The target was an anti-sigma factor antagonist from Nonomuraea.

Target sequence: MNDSALIVGVSEEHGVLVVRLAGDLSWDNMTRWRSWLDTHLATDAKMPVLIDLSALAFLDSSGLASLITAHQRLQRAGVAMAFLHPGAPVTRWLRITGLEAHLPIFDTMDAAIPAVSSPPPPAWPRP

Starting minibinder sequence: PPFILLLLRRDDNDFKALAFLLQLAFRFYEKGVGGGKGSDKASDKGERVAQEVLQKFVKYILNN

Here is the predicted structure of the unmutated complex.
Amino acid sequence: MNDSALIVGVSEEHGVLVVRLAGDLSWDNMTRWRSWLDTHLATDAKMPVLIDLSALAFLDSSGLASLITAHQRLQRAGVAMAFLHPGAPVTRWLRITGLEAHLPIFDTMDAAIPAVSSPPPPAWPRP
Amino acid sequence: PPFILLLLRRDDNDFKALAFLLQLAFRFYEKGVGGGKGSDKASDKGERVAQEVLQKFVKYILNN
Repeated sequence: MNDSALIVGVSEEHGVLVVRLAGDLSWDNMTRWRSWLDTHLATDAKMPVLIDLSALAFLDSSGLASLITAHQRLQRAGVAMAFLHPGAPVTRWLRITGLEAHLPIFDTMDAAIPAVSSPPPPAWPRP
Repeated sequence: PPFILLLLRRDDNDFKALAFLLQLAFRFYEKGVGGGKGSDKASDKGERVAQEVLQKFVKYILNN
């Protein structure tokens, strides 16, 4: 029974787009979730993105794959993305897969915001 | 434009491949946890192989 729908909350905090996930991220909602990503995280967006995982109760392999590919897509577009406060279900997947070394994961908003907001600016000369 | 739509479909193939590799890694881990001591070494080896393949594929995605 798919009573645990995915709830997506969006806010902007200190120039960072904060996406809060609650409930389940799984096969059952993957088409809707990936369509949401295509609509709201277009590749020409330049605002850094922080995915808050603290209220996510369940994650399966497709849910994790969707987070990884979203990170790669934004990284290829030059847009910073990080993950905030994974609970036990997400931490278990990261430990099983060894992916903690490849994804930017933070325990607190205070750590995450500066990390995605402060790439050194390129030194472009003014011609 | 049709070119933009083709690029989005390429990401779908990477998503499917990654989801499959993650499921394999979880199944090897689940067998190790649920198989008891008699299969511990086989489960550990399978888990490490799945992790290595997954990490190489993630590195490929991040670099391309």

Every structure and outcome described here came from a computational prediction of the interface, and none was measured in the laboratory.

The first variant carried the replacement L62F, and its predicted effect on affinity was beneficial. Leu62, in the binder's second helix, had only grazed the target's His71, Gln72 and His102, whereas Phe62 packed against Ile68, Gln72, His102 and Leu103. The larger, flat ring probably covered a partly nonpolar patch that leucine could scarcely reach. This variant became the parent sequence, the basis for further replacements and comparisons.

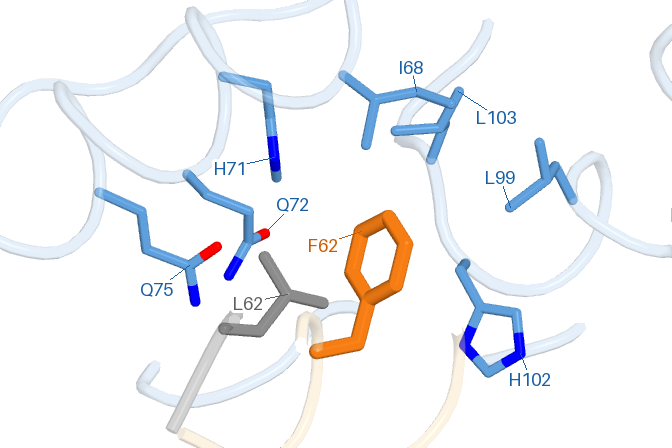
L62F is shown with the old side chain in gray, the new one in orange and target residues, including Ile68, Gln72, His102 and Leu103, in blue. These views use one predicted model apiece and draw its polar contacts as dashes; the description keeps to bonds found in a majority of the models.

In this binder, F62S was predicted to hinder binding. With serine in place of the ring that had rested on the target's Ile68 and Leu103, the binder could not be placed reliably. A small, polar side chain presumably could not supply the same packing. Phe62 was retained.

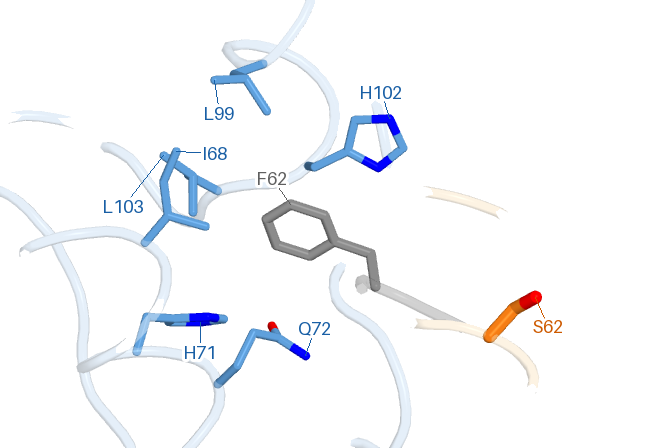
The F62S variant is laid onto the parent's pose beside target Ile68, Gln72, His102 and Leu103.

As a result of D11E, D14N and F62L together, predicted affinity was lost. Asp11 and Asp14, in the binder's first helix, had both formed salt bridges with the target's Arg76. The variant lengthened one acid, neutralized the other and removed the Phe62 ring. It gave no dependable bound arrangement, and the loss could not be assigned to any one replacement. The parent sequence stood.

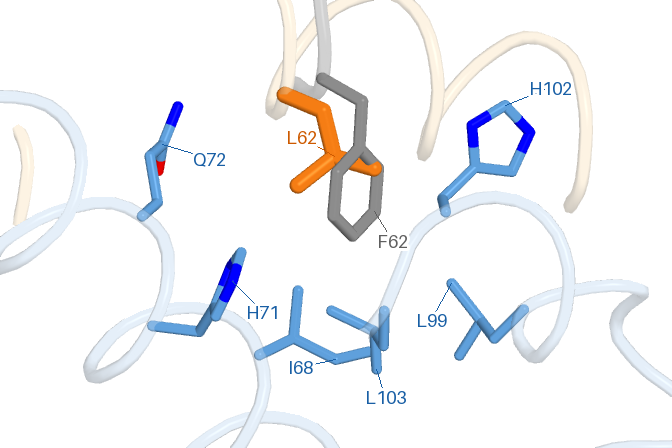
F62L is shown among target Ile68, His71, Gln72, His102 and Leu103.

Computationally, the binder carrying L8Q bound comparably to the parent sequence. Leu8, in the first helix, had only brushed the target's Arg73, and Gln8 made no lasting contact. The position apparently contributed too little for a change in polarity to matter, and the replacement was not kept.

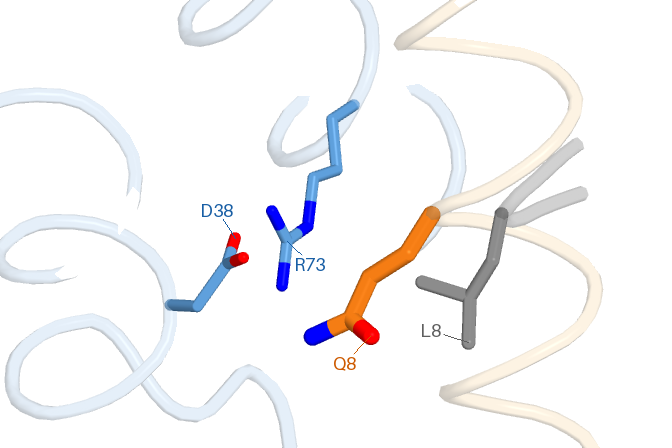
L8Q is shown with target Asp38 and Arg73.

The expected effect of D11E alone was beneficial to affinity. The binder's Asp11 had paired with the target's Arg76; Glu11 instead formed a salt bridge with Arg73 and lay against it. Glutamate carries the same charge one methylene farther from the backbone, and that reach probably allowed the new pairing. The binder's Phe62 also gained contact with the target's Leu99. D11E entered the parent sequence, and its result suggested that the earlier triple variant had suffered from its other replacements.

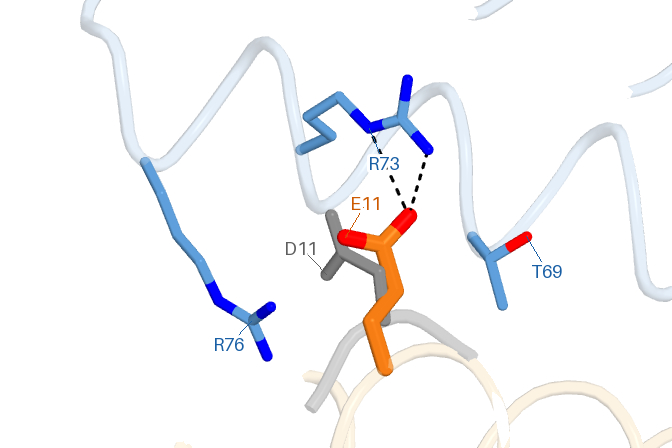
D11E is shown with target Thr69, Arg73 and Arg76.

The combination of V33E, E47L and N64Q helped binding in the prediction. In the binder's first helix, Val33 had lacked a steady partner, while Glu33 formed a salt bridge with the target's Arg92. In the second helix, Leu47 lightly touched the target's Ile96, where Glu47 had made no stable contact. At the binder's end, Gln64 only grazed the target's Arg76, giving up the backbone hydrogen bond made by Asn64.

Elsewhere, the binder's Asp14 and Gln23 gained hydrogen bonds to the target's Gln72 and Ser61, respectively. Binder Phe26 traded contact with target Ser61 for Ile96, and binder Ala19 lost its backbone hydrogen bond to target Ser61 and its packing against Ser62. The new charge pair was a plausible contributor, but no replacement was tested alone. All three were carried forward.

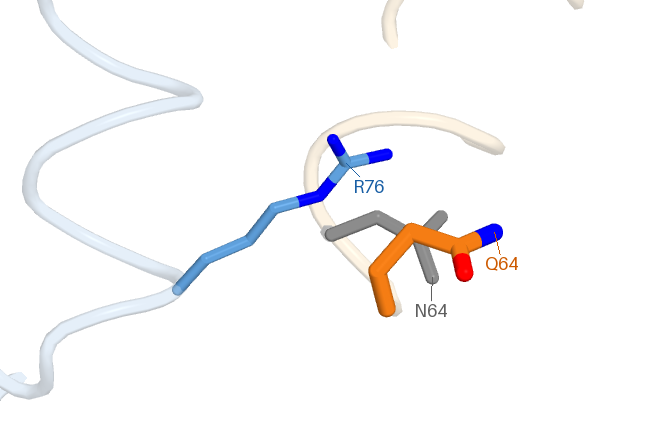
N64Q is shown near target Arg76, with the old binder laid onto the new pose.

With L22I, modelled affinity was neither gained nor lost. Leu22, in the first helix, had rested against the target's Ser61, Leu64, Ala65 and Thr97, and Ile22 kept these partners while adding Trp93. Binder Leu54 gained contact with target Leu99, but binder Phe62 lost contact with target Leu103. The site seemed to accept either of these equally sized hydrophobic side chains. Leu22 remained.

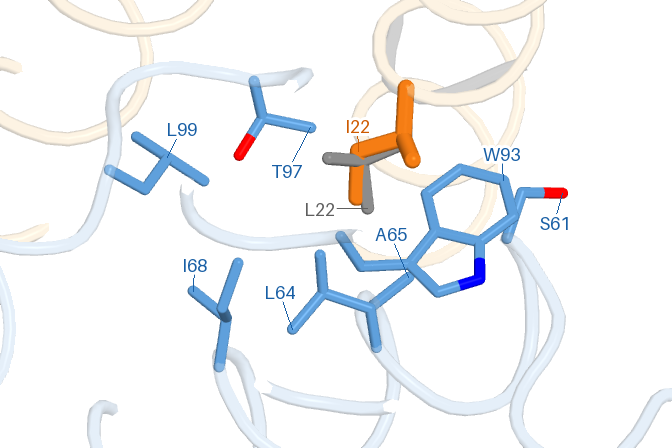
L22I is shown among target Ser61, Leu64, Ala65, Trp93 and Thr97.

The binder carrying L22H was computed to bind far less favorably than the parent sequence. No trustworthy placement on the target emerged. Histidine's rigid, polar ring was probably ill suited to the space beside the target's Leu64 and Ala65, where both aliphatic side chains had fitted, since burying polar nitrogens without partners is costly. The variant was set aside.

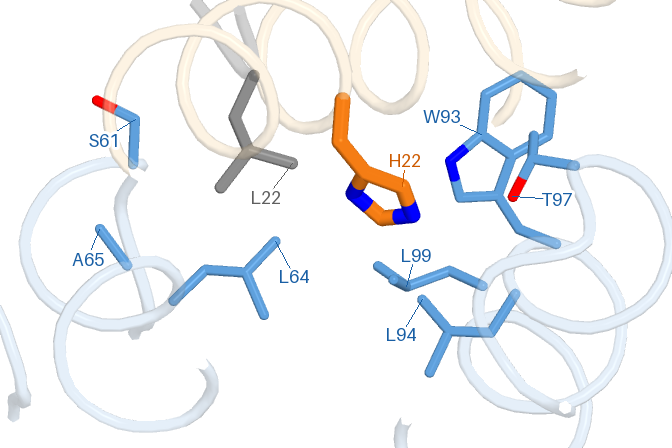
L22H is shown among target Ser61, Leu64, Ala65, Trp93 and Thr97.

The joint effect of E11R, A19S and Q51F on predicted affinity was strongly detrimental. The binder's Arg11 put a positive charge beside the target's Arg73, where Glu11 had made a salt bridge. Binder Ser19 settled against target Ser62, which Ala19 had only skimmed. In the second helix, Phe51 contacted the target's Ile96 but could not reproduce the hydrogen bond from Gln51 to that residue's backbone. Among other changes, the hydrogen bonds from the binder's Asp14 and Gln23 disappeared, although its Gln55 gained one. Repulsion and lost polar contacts were likely causes, with their shares unresolved. None of the replacements was kept.

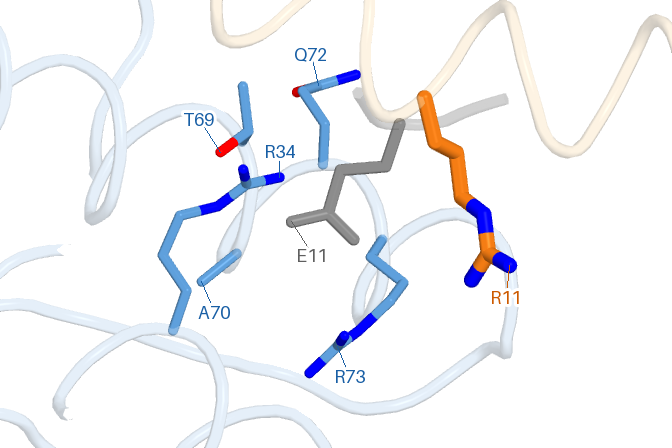
E11R is shown with target Arg34, Thr69, Gln72 and Arg73.

For this binder, F15I, L22A and E33R together were expected to hinder binding severely. Phe15, in the first helix, had spanned the target's Met30, Arg34, Ser62, Ala65 and Ser66, whereas Ile15 reached only Ala65 and Thr69. Binder Ala22 touched only target Trp93, and binder Arg33 lacked the salt bridge that Glu33 had made with target Arg92. The binder shifted, and its Glu11, Asp12 and Asp14 lost their polar contacts. Shrinking two hydrophobic side chains while reversing a charge probably unseated the helix. The parent sequence was unchanged.

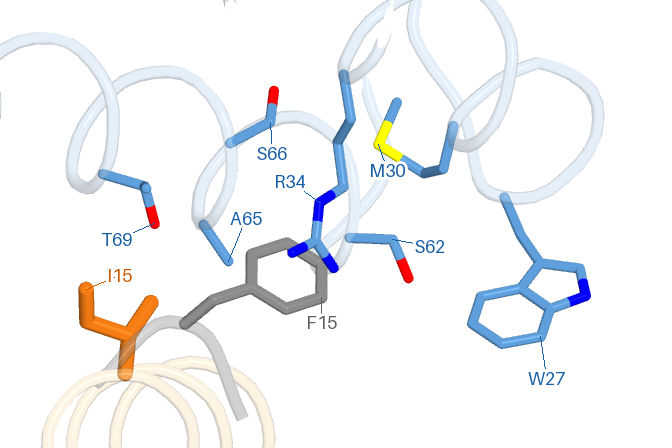
F15I is shown among target Met30, Arg34, Ser62, Ala65, Ser66 and Thr69.

As a result of Q23D and F26E, both in the first helix, predicted affinity was gained. Asp23 only grazed the target's Ser61, to which Gln23 had been hydrogen bonded. Glu26 preserved the packing of Phe26 against the target's Trp93 and Ile96 and added a salt bridge with Arg92. Glutamate may have suited this spot because its methylenes could lie on nonpolar surface while its carboxylate reached the arginine.

The binder's Glu30 also paired with target Arg92, its Gln55 gained a hydrogen bond to the backbone of target Thr97, and its Leu22 exchanged contact with Thr97 for Trp93. Both replacements entered the parent sequence, their separate contributions unknown.

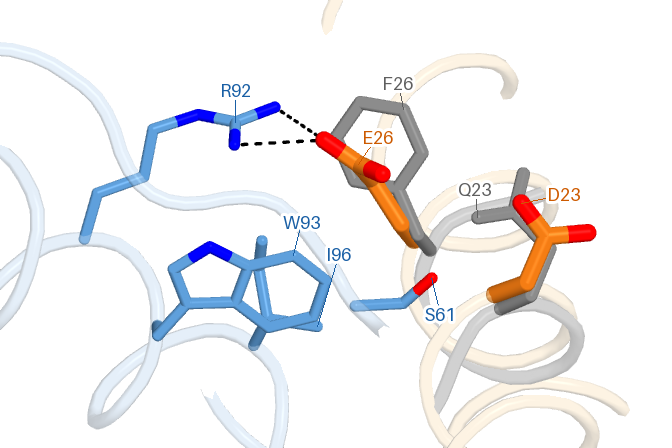
F26E and Q23D are shown with target Ser61, Arg92, Trp93 and Ile96.

In the calculation, the I61V variant bound about as well as the parent sequence. Ile61, in the second helix, had leaned on the target's Gln72, and valine did the same. The extra carbon of isoleucine appeared dispensable, but the replacement offered no advantage and was not adopted.

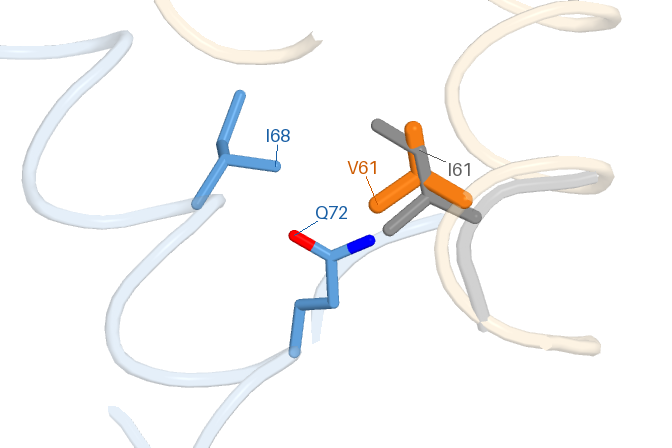
I61V is shown with target Ile68 and Gln72.

Essentially no effect on affinity was predicted for L8K combined with L22I. Binder Lys8 made glancing contact with the target's Asp38, without a salt bridge, where Leu8 had lacked a steady partner. Binder Ile22 kept the contacts of Leu22 and added target Thr97, and binder Leu54 again reached target Leu99. The result agreed with the tolerance seen for L8Q and for L22I alone, and the parent sequence was retained.

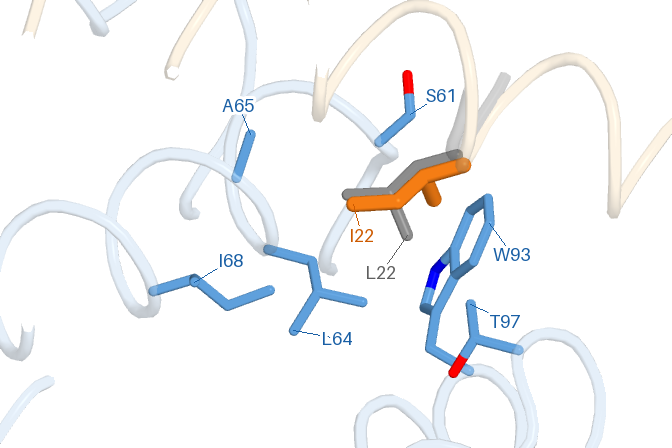
L22I is shown with target Ser61, Leu64, Ala65, Ile68, Trp93 and Thr97.

The replacement D12N was modelled as binding-neutral. Asp12, in the first helix, had formed a salt bridge with the target's Arg34, and the similarly shaped Asn12 made a hydrogen bond to the same residue. A neutral polar partner was apparently sufficient here. Asp12 stayed in place.

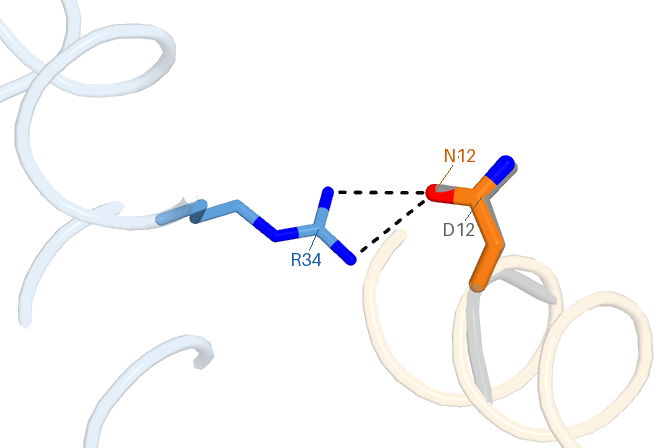
D12N is shown with target Arg34.

With Y29L and L54K, much of the predicted affinity was lost. Tyr29 in the first helix and Leu54 in the second had covered the target's neighboring Ile96 and Thr97, respectively, and the variant could not be positioned with any certainty. Removing the aromatic ring, introducing a charge into a packed region, or both might have been responsible. Neither replacement was kept.

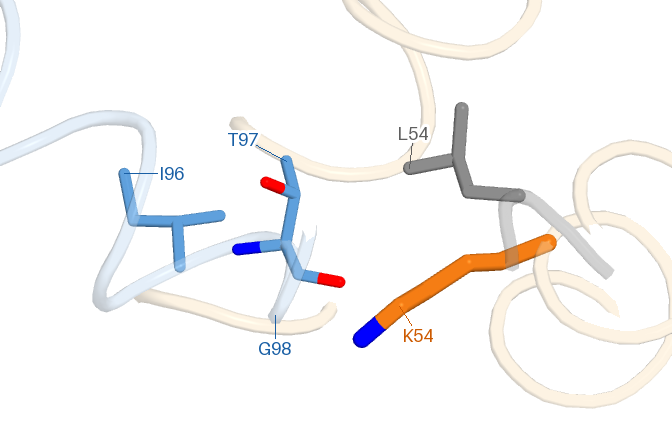
L54K is shown with target Ile96, Thr97 and Gly98.

Computationally, the binder carrying L18K and A19H bound much less favorably than the parent sequence. In the first helix, Leu18 had nestled against the target's Ala65 and Ile68, while Ala19 had lightly touched Ser61, Ser62 and Ala65. The variant yielded no reliable complex. Lysine may have brought charge onto nonpolar surface, and histidine may have crowded the target helix, but the two effects were not separated. The parent sequence stood.

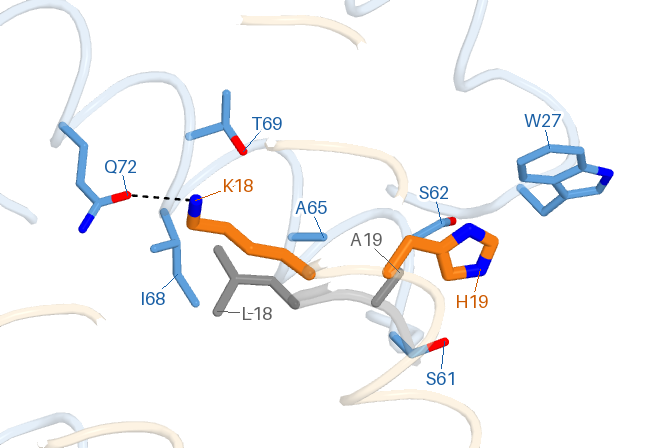
L18K and A19H are shown with target Ser61, Ser62, Ala65 and Ile68.

The best design overall carried D11E, Q23D, F26E, V33E, E47L, L62F and N64Q. It was predicted to bind far better than the starting design, and its interface was modelled with confidence.

Final sequence: PPFILLLLRREDNDFKALAFLLDLAERFYEKGEGGGKGSDKASDKGLRVAQEVLQKFVKYIFNQ

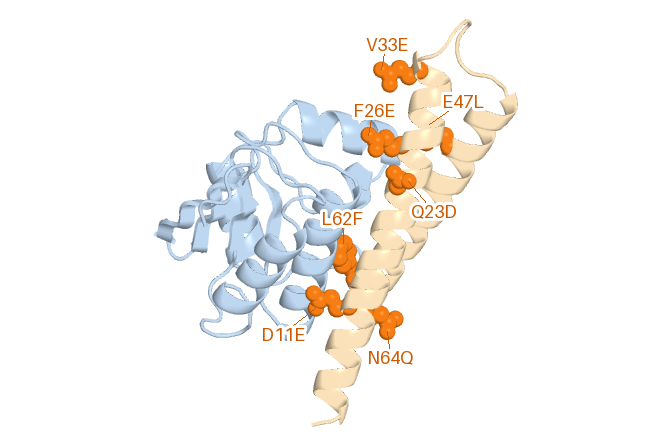
The whole final complex is shown with the target in pale blue, the binder in pale orange and the side chains that differ from the start as orange spheres.

The predictions favored a binder with a hydrophobic center. Its Phe15, Leu18 and Leu22 surrounded the target's Ala65, while its Tyr29, Leu54 and Val58 covered the target's Ile96, Thr97 and Leu99. Binder position 62 did better with phenylalanine than with leucine or serine, and position 22 accepted leucine or isoleucine but not histidine. The binder's Gln51 and Gln55 supplied hydrogen bonds to the target backbone from Ile96 to Gly98.

Around this center, the predictions favored acidic side chains facing the target's arginines: glutamate at binder position 11 for Arg73, and glutamates at 26 and 30 for Arg92, although the evidence near Arg92 came only from combined replacements. Binder positions 8, 12 and 61 tolerated the changes tried. The variants to avoid were those that put polar or charged groups into the hydrophobic center and, judging from combinations, those that shrank its large side chains or set positive charges against the target's arginines.